# Fitting a minibinder to a Rhodococcus excalibur calcium-binding domain protein

How does a small helical protein grip a surface made of exposed backbone, a few hydrophobic side chains and scattered charges? That was the problem posed by this site on an excalibur calcium-binding domain-containing protein from Rhodococcus. Nonpolar groups reward a close fit, while polar groups need a partner for the water they give up.

Target sequence, possibly a single domain of the protein: MNKTFAAAAAISLALLAGGCSSDNEPTKVASETPTTLYENCAQAREQGAAPIAKGSPGYRSDWDRDGDGIACEVDTTTTPAAPKFDSADYEMRIEKALLAGAGIESFGAACPDITWLCTISDIKARNESIIVITQQVTEDDEELGKRTVIGVRNFVGKQFPELAFVQVNNASGDVLANESI

Starting binder: PDFFYDGSGQEEFMRWVRRNYARFRAAGNSEGYRRFLRYARRLVRKVRDRRLRREAEDLLLAFSP

The two are predicted to dock like this:
Amino acid sequence: MNKTFAAAAAISLALLAGGCSSDNEPTKVASETPTTLYENCAQAREQGAAPIAKGSPGYRSDWDRDGDGIACEVDTTTTPAAPKFDSADYEMRIEKALLAGAGIESFGAACPDITWLCTISDIKARNESIIVITQQVTEDDEELGKRTVIGVRNFVGKQFPELAFVQVNNASGDVLANESI
Amino acid sequence: PDFFYDGSGQEEFMRWVRRNYARFRAAGNSEGYRRFLRYARRLVRKVRDRRLRREAEDLLLAFSP
Repeated sequence: MNKTFAAAAAISLALLAGGCSSDNEPTKVASETPTTLYENCAQAREQGAAPIAKGSPGYRSDWDRDGDGIACEVDTTTTPAAPKFDSADYEMRIEKALLAGAGIESFGAACPDITWLCTISDIKARNESIIVITQQVTEDDEELGKRTVIGVRNFVGKQFPELAFVQVNNASGDVLANESI
Repeated sequence: PDFFYDGSGQEEFMRWVRRNYARFRAAGNSEGYRRFLRYARRLVRKVRDRRLRREAEDLLLAFSP
């Protein structure tokens, strides 16, 4: 068992690449011709030129959407965007709530006693109101789908009041249930 | 116990079912769990309020094979 790490050589050389750019003059070769100063607002922001006031090099009226004399305003700093729906986080929270409802640490731990939990292989949220559960069975077992909707309603319905609809599919893509909760 | 006397017993009923599921699962005793569920279903059938009875039946179905 060799725990001696080598010291990794690592290094550094890496480098330097960067340094070069002290010169990032891209630098200033730029002439003032309007079409070559910035290709879009994203480039202007990256170079620290945005927001661009009317009268400054690089201003374009077609980039001044609200007509206030400032082009390429940073939308995210003037008005906080509404929180976007994070489906991965929502899916994880639903999974945790289902597991907590049954008091188990994984869906497989529900085997063989609670089949609708035992067979869950995937949970996808289309938005906060609609989820799609996939169960690892191949039969078109509509009773399993109905059990799954009942289980979801019982284990997570109060915790996720915005959740309104559950679709249940099998591994073959058949819809076993599609119901409101 | 009378889980359904005042409507507040729904959470206690769920905890009771979940505790028993955990006990039989830890023992690997699926037959004992099925017997427990039959017993729990008999208790639920005696619940007089139809809404509470339906809710308890749905909870047991969520915990059933």

All structures and binding outcomes here were computational predictions, and none was measured.

The binder had 65 residues, so anything numbered 100 or above belongs to the target. Its first helix lay along the target's G101–I104 stretch, its second met D113, and its third helix and tail reached W116 and the target helix bearing R147, I150 and F155. Each candidate was made from, and compared with, the best design up to that point, called the parent sequence.

## The first helix and the target backbone

R18→Q ranked higher than the starting design and became the parent sequence. The arginine in the first helix had hydrogen-bonded to the backbone of target G101 and rested against A102 and G103. Glutamine kept only the hydrogen bond, and binder R25 also lost its salt bridge to target E105. Fewer contacts thus gave a better result, perhaps because a shorter, neutral side chain can satisfy that backbone at a lower cost in flexibility and desolvation.

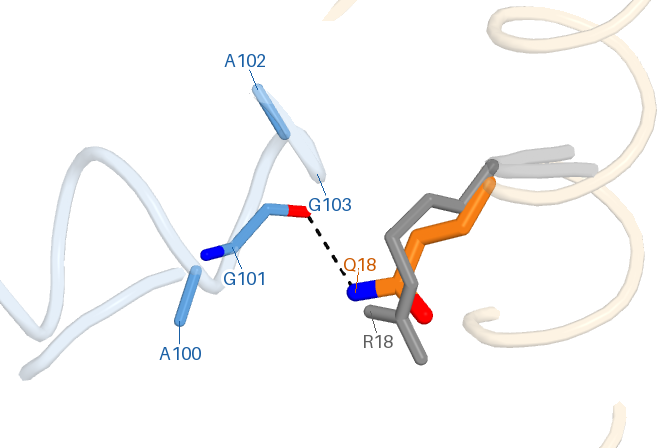
R18→Q beside target A100–G103, with the old side chain in gray, the new one in orange and target residues in blue. Only one of the repeated predictions is pictured each time, with dashes for its possible hydrogen bonds; the text counts only contacts that most of the models share.

## The third helix and its neighbors

A62→K produced a large predicted loss. This third-helix alanine had sat against target F155 while its backbone hydrogen-bonded to W116. With lysine, no reliable binding arrangement emerged. A long, charged side chain probably could not fit where a methyl group had been.

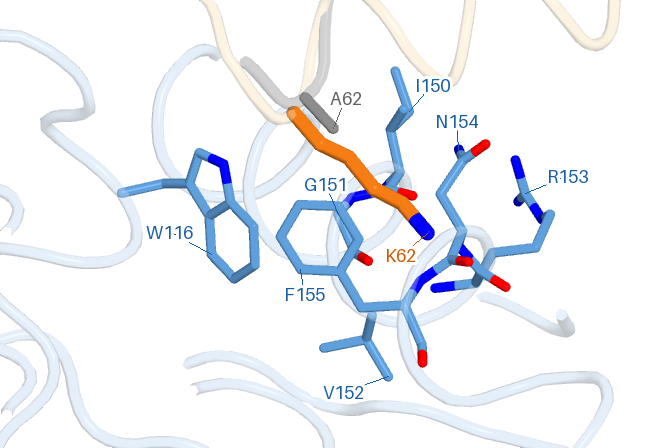
A62→K laid onto the parent's pose, near target W116 and I150–F155.

L61→F + A62→T ranked lower. Phenylalanine kept the leucine's contacts with target R147 and I150 and added a backbone hydrogen bond to R147. Threonine kept the alanine's interactions, leaned on W116 and hydrogen-bonded to N154. The first helix gained contacts too, but binder D58 left target I150. The added bulk may have shifted the third helix, though neither substitution could be blamed individually.

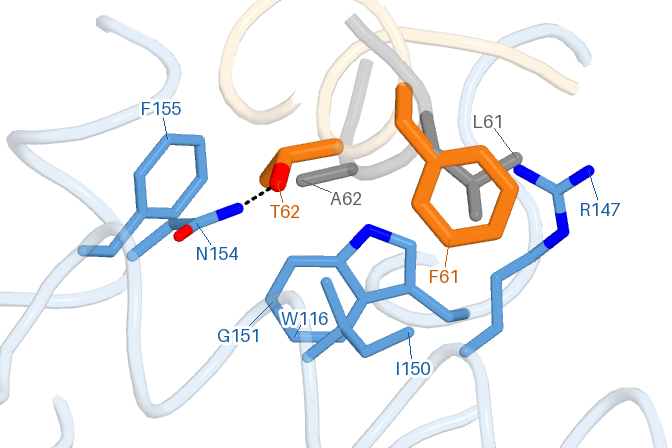
L61→F + A62→T among target W116, R147, I150, G151, N154 and F155.

## Around target I104 and D113

R25→V + Y33→H was a much poorer predicted binder. In the parent sequence, R25 of the first helix lay against target I104, and Y33 of the second against D113. The candidate could not be placed on the target with confidence. Both replacements were smaller and may have fallen short of their partners.

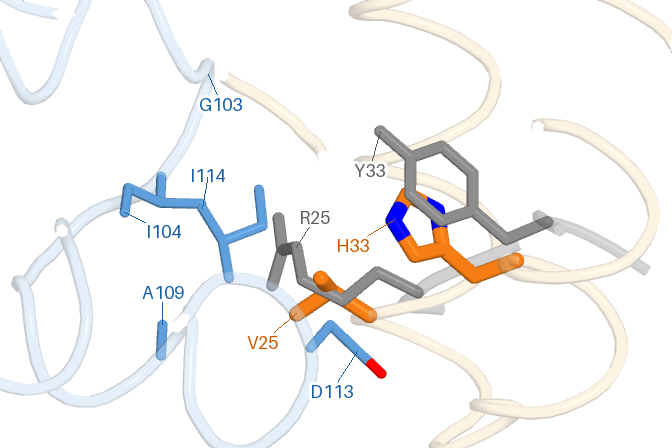
R25→V + Y33→H near target G103, I104, A109, D113 and I114.

R25→D + D58→G was predicted to destabilize the complex severely. R25 had covered target I104 and the third helix's D58 had touched I150, but the candidate had no dependable docked structure. Aspartate lacks arginine's long hydrocarbon stem and may have brought negative charge near target D113, while glycine removes a side chain and tends to weaken helices. Either could have been responsible.

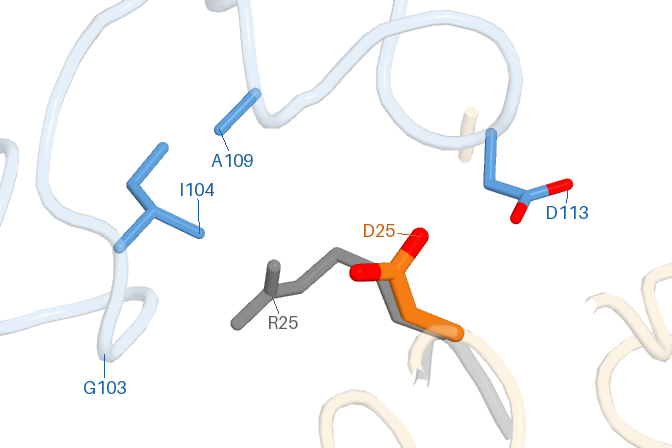
R25→D laid onto the parent's pose, near target G103, I104, A109 and D113.

## The tail and the third helix

A large predicted loss came with P65→K. The terminal proline had nestled against target D113, with its backbone hydrogen-bonded to R147. Lysine left the binding mode unresolved, even though it might seem a natural partner for aspartate. The proline's compact, rigid ring probably mattered more than the chance of a charge pair.

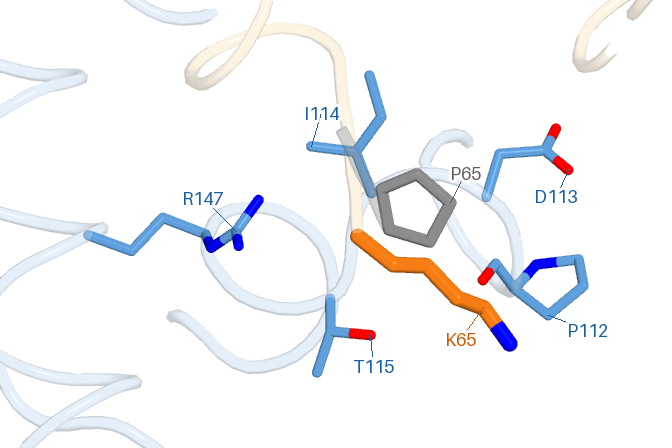
P65→K near target P112–T115 and R147.

E55→K ranked lower. Both side chains at this third-helix position only grazed target N154. Elsewhere, binder M14 gained contact with G101 and F63 lost contact with I114. The local contacts did not explain the result, although reversing a charge on such an arginine-rich binder could have acted indirectly.

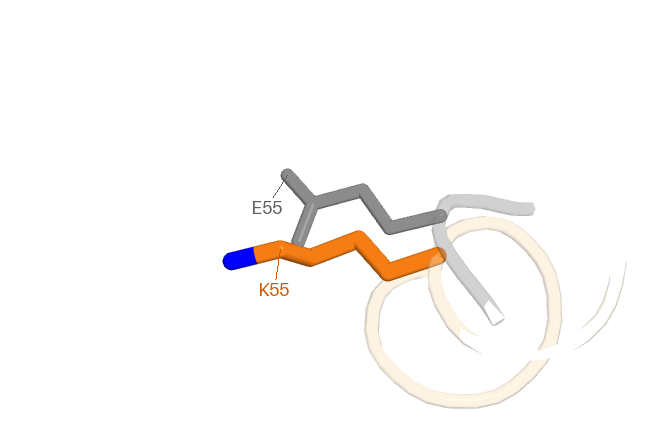
E55→K, with no target residue close enough to be drawn.

## The face around target G101, I114 and F155

Q18→N + F63→W ranked far lower. Q18 had supplied a hydrogen bond to target G101, and F63, at the end of the third helix, had fitted against A102, I114 and F155. No convincing complex was predicted for the pair. Asparagine may have been too short to reach the backbone, or tryptophan too large in this setting, and this candidate could not distinguish the two.

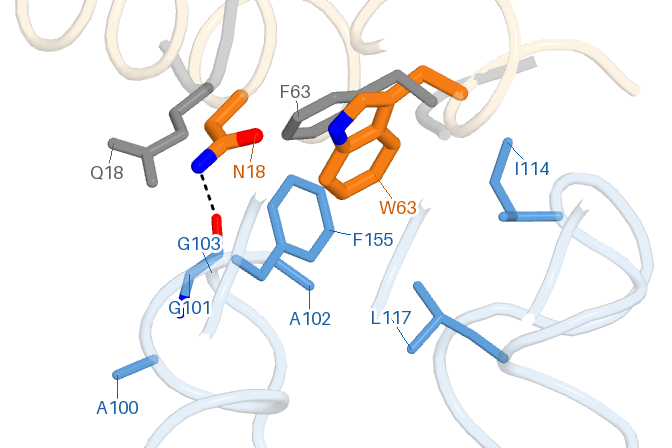
Q18→N + F63→W near target A100–G103, I114, L117 and F155.

Y21→F + E55→Q was a poorer predicted binder. Without its hydroxyl, the first-helix ring at 21 kept target I104 and I114 and also touched A110 and D113. Q55 remained at the fringe of N154, while binder M14 reached G101 and Q18 added a hydrogen bond to the A100 backbone. These additions did not account for the loss. Both replacements of E55 removed a negative charge and fared worse, but a cost from Y21→F remained possible.

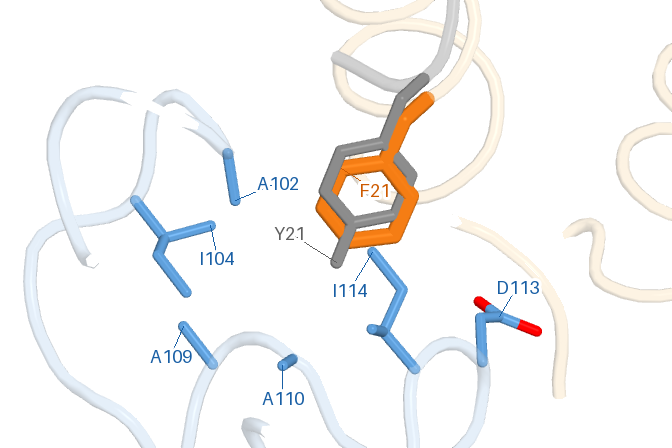
Y21→F near target A102, I104, A109, A110, D113 and I114.

M14→F gave a predicted gain and was carried forward. The first-helix methionine had touched target F155, and phenylalanine spanned both F155 and G101. A rigid aromatic ring plausibly suited a surface formed by another ring and a glycine. The gain came even though binder F63 lost contact with A102 and I114, leaving it with only F155.

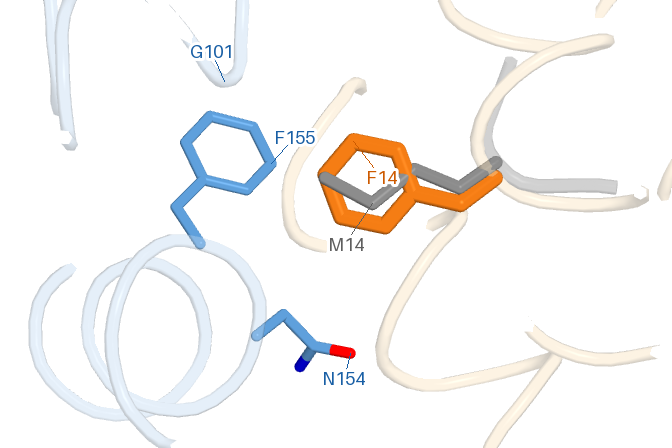
M14→F beside target G101, N154 and F155.

R15→A + F63→W left the ranking essentially unchanged and was not kept. Neither side chain at 15, in the first helix, engaged the target consistently. The larger ring at 63 reached A102 and I114 as well as F155. Binder Y21 also met D113, A62 met I150 and D58 formed a salt bridge with R153, but L59 left N154 and L61 lost its backbone hydrogen bond to R147. The gains and losses may have cancelled.

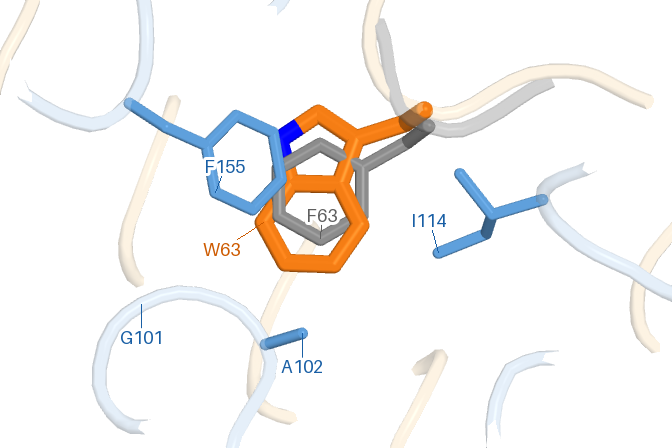
F63→W among target G101, A102, I114 and F155.

L59→I + F63→W was predicted to destabilize the complex. Tryptophan again spanned target A102, I114 and F155, while Y21 gained D113 and R25 hydrogen-bonded to the A109 backbone. However, isoleucine at 59 only brushed N154, where leucine had made firm contact, and both L61 and S64 lost backbone hydrogen bonds to R147. Isoleucine branches close to the main chain and may have disturbed the end of the third helix, though it was never tried alone.

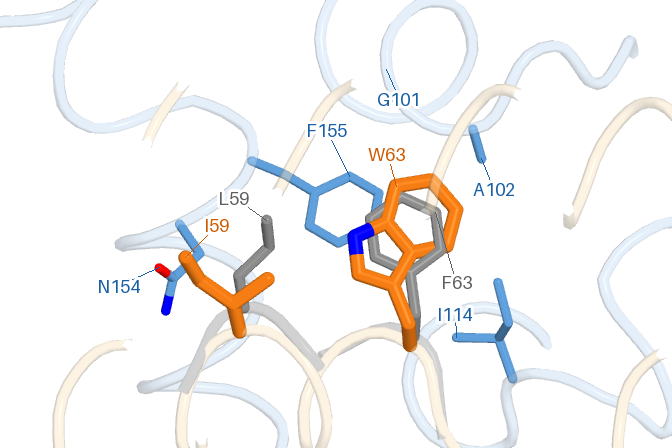
L59→I + F63→W near target G101, A102, I114, N154 and F155.

## The rim near target K158

E11→D made no appreciable difference to the ranking, so the parent sequence stayed. The first-helix glutamate had no consistent partner, whereas aspartate formed a salt bridge with target K158. Exposed charge pairs often contribute little because water already solvates both partners well, which may have applied here.

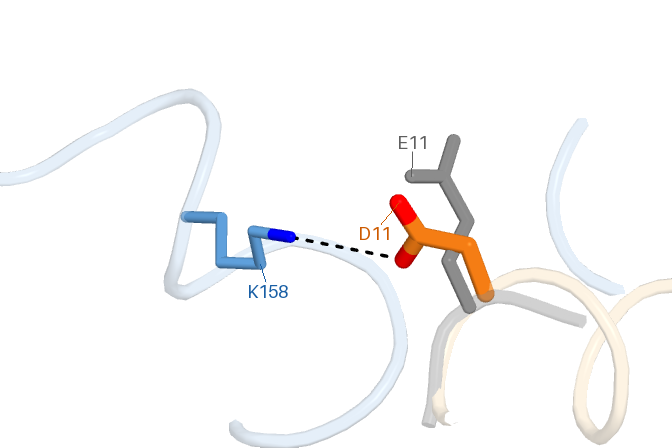
E11→D beside target K158.

## The hydrophobic patch and the second helix

With F63→I, the candidate ranked far lower. The phenylalanine had been touching only target F155, yet replacing it left no credible model of the complex. Hydrophobicity alone was apparently insufficient, and the position probably needed the reach and flat face of an aromatic ring.

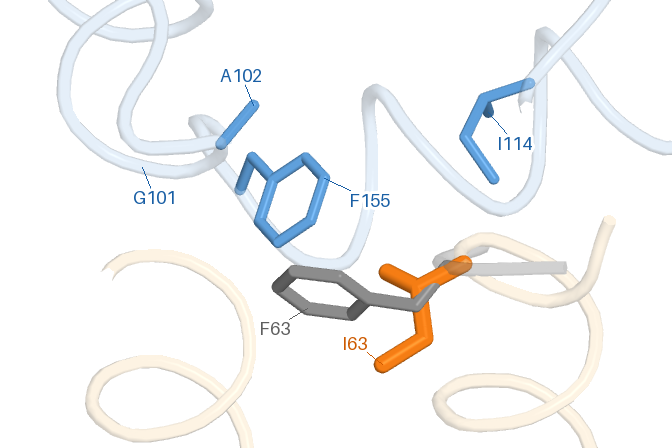
F63→I near target G101, A102, I114 and F155.

N29→D + F63→W was a better predicted binder and became the parent sequence. Tryptophan extended the contact at 63 from target F155 to A102 and I114. Binder Y21 met D113, R25 hydrogen-bonded to the A109 backbone and D58 paired with R153. L59 left N154, but the hydrogen bonds to R147 survived, unlike in the candidates pairing tryptophan with R15→A or L59→I.

Residue 29, in the loop before the second helix, had no persistent target contact in either form. Aspartate there might have stabilized the start of that helix or offset the binder's positive charge. Because tryptophan had given mixed results with other partners, the gain could be credited only to the pair.

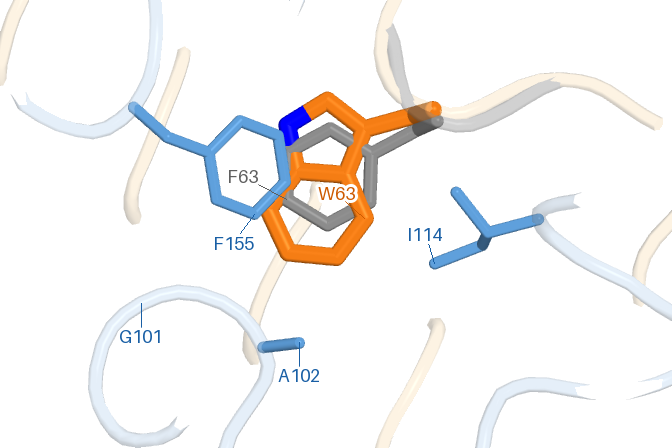
F63→W against target G101, A102, I114 and F155.

Q18→R + W63→F, which restored two starting residues, gave a predicted loss. Arginine hydrogen-bonded to the backbone of target A100 instead of G101 and lay against A102 and G103. Phenylalanine touched the same residues as tryptophan had. Binder L59 and L61 gained contacts, but the Y21–D113, R25–A109 and D58–R153 interactions disappeared. This agreed with the earlier preference for glutamine at 18, without isolating the value of tryptophan.

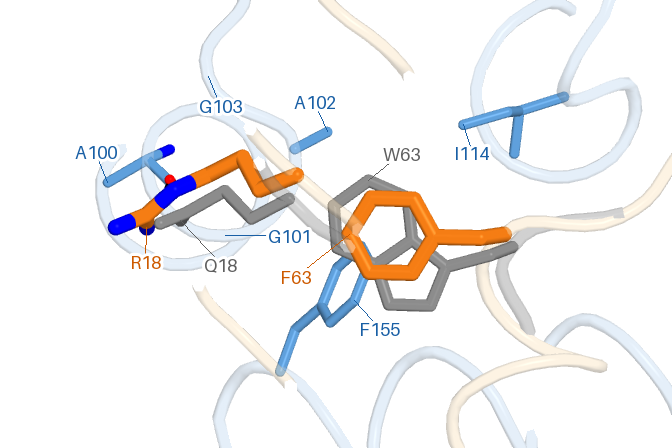
Q18→R + W63→F near target A100–G103, I114 and F155.

Y33→I was predicted to destabilize the complex greatly. The second-helix tyrosine had rested against target D113, and with isoleucine the binder found no well-defined position. Together with the earlier candidate containing histidine, this suggested a need for a large aromatic side chain, either to cover the target loop or to support the binder's own fold.

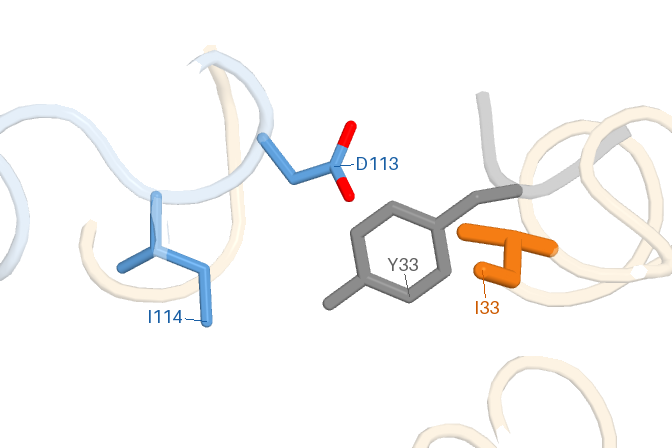
Y33→I near target D113 and I114.

## The rim near K158, revisited

On the updated parent sequence, E11→D again ranked about level and was not adopted. Glutamate had been only just in contact with target K158, and aspartate once more formed a salt bridge with it. That charge pair brought no clear predicted benefit in either background.

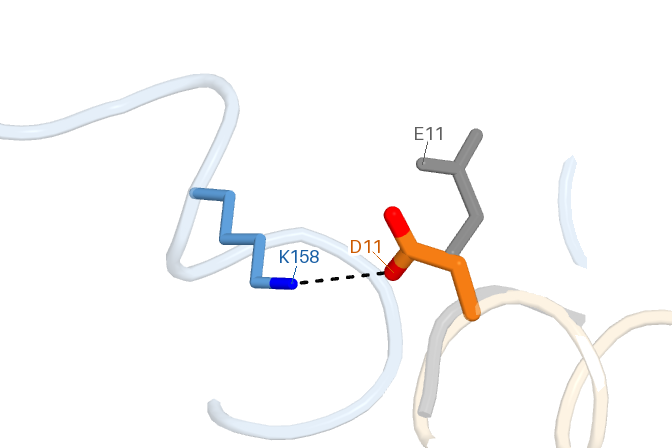
E11→D next to target K158.

## What this target wants from a binder

The best design carried M14→F + R18→Q + N29→D + F63→W. It ranked far higher than the starting design and had a confidently predicted interface.

Final binder: PDFFYDGSGQEEFFRWVQRNYARFRAAGDSEGYRRFLRYARRLVRKVRDRRLRREAEDLLLAWSP

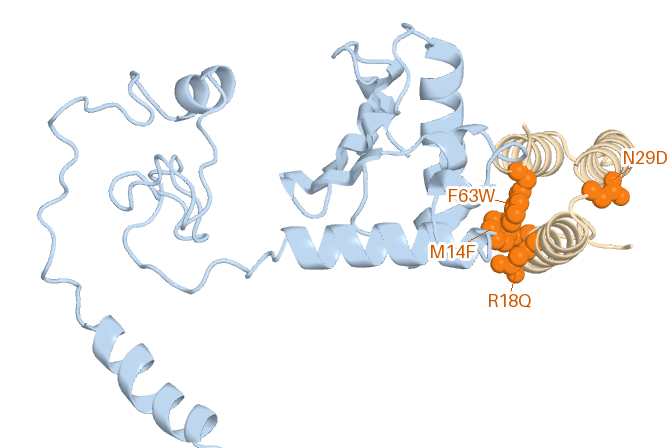
The whole final complex, with the target in pale blue, the binder in pale orange and side chains that differ from the start as orange spheres.

The predictions favored aromatic coverage of the target's nonpolar surface. That meant phenylalanine at binder position 14 against F155, and an aromatic ring at 63 across A102, I114 and F155, with tryptophan preferred in the company of D29. Glutamine at 18 suited the exposed G101 backbone. Around the target's D113 loop, the best model retained Y21, Y33 and a hydrogen bond from S30, while R25 lay over I104 and bonded to the A109 backbone.

At the binder's far end, the predictions favored a small alanine at 62, next to target W116, I150 and F155, and proline at 65. L61 rested against R147, the backbones of S64 and P65 hydrogen-bonded to it, and D58 touched I150 and paired with R153.

They argued against lysine at 62 or 65, isoleucine at 33 or 63, and reversing the charge at 55. Shortening R25 also looked risky, though it was tested only in combinations. Extra contacts were an unreliable guide: several candidates added them and ranked lower, and a salt bridge to target K158 left the ranking about where it was.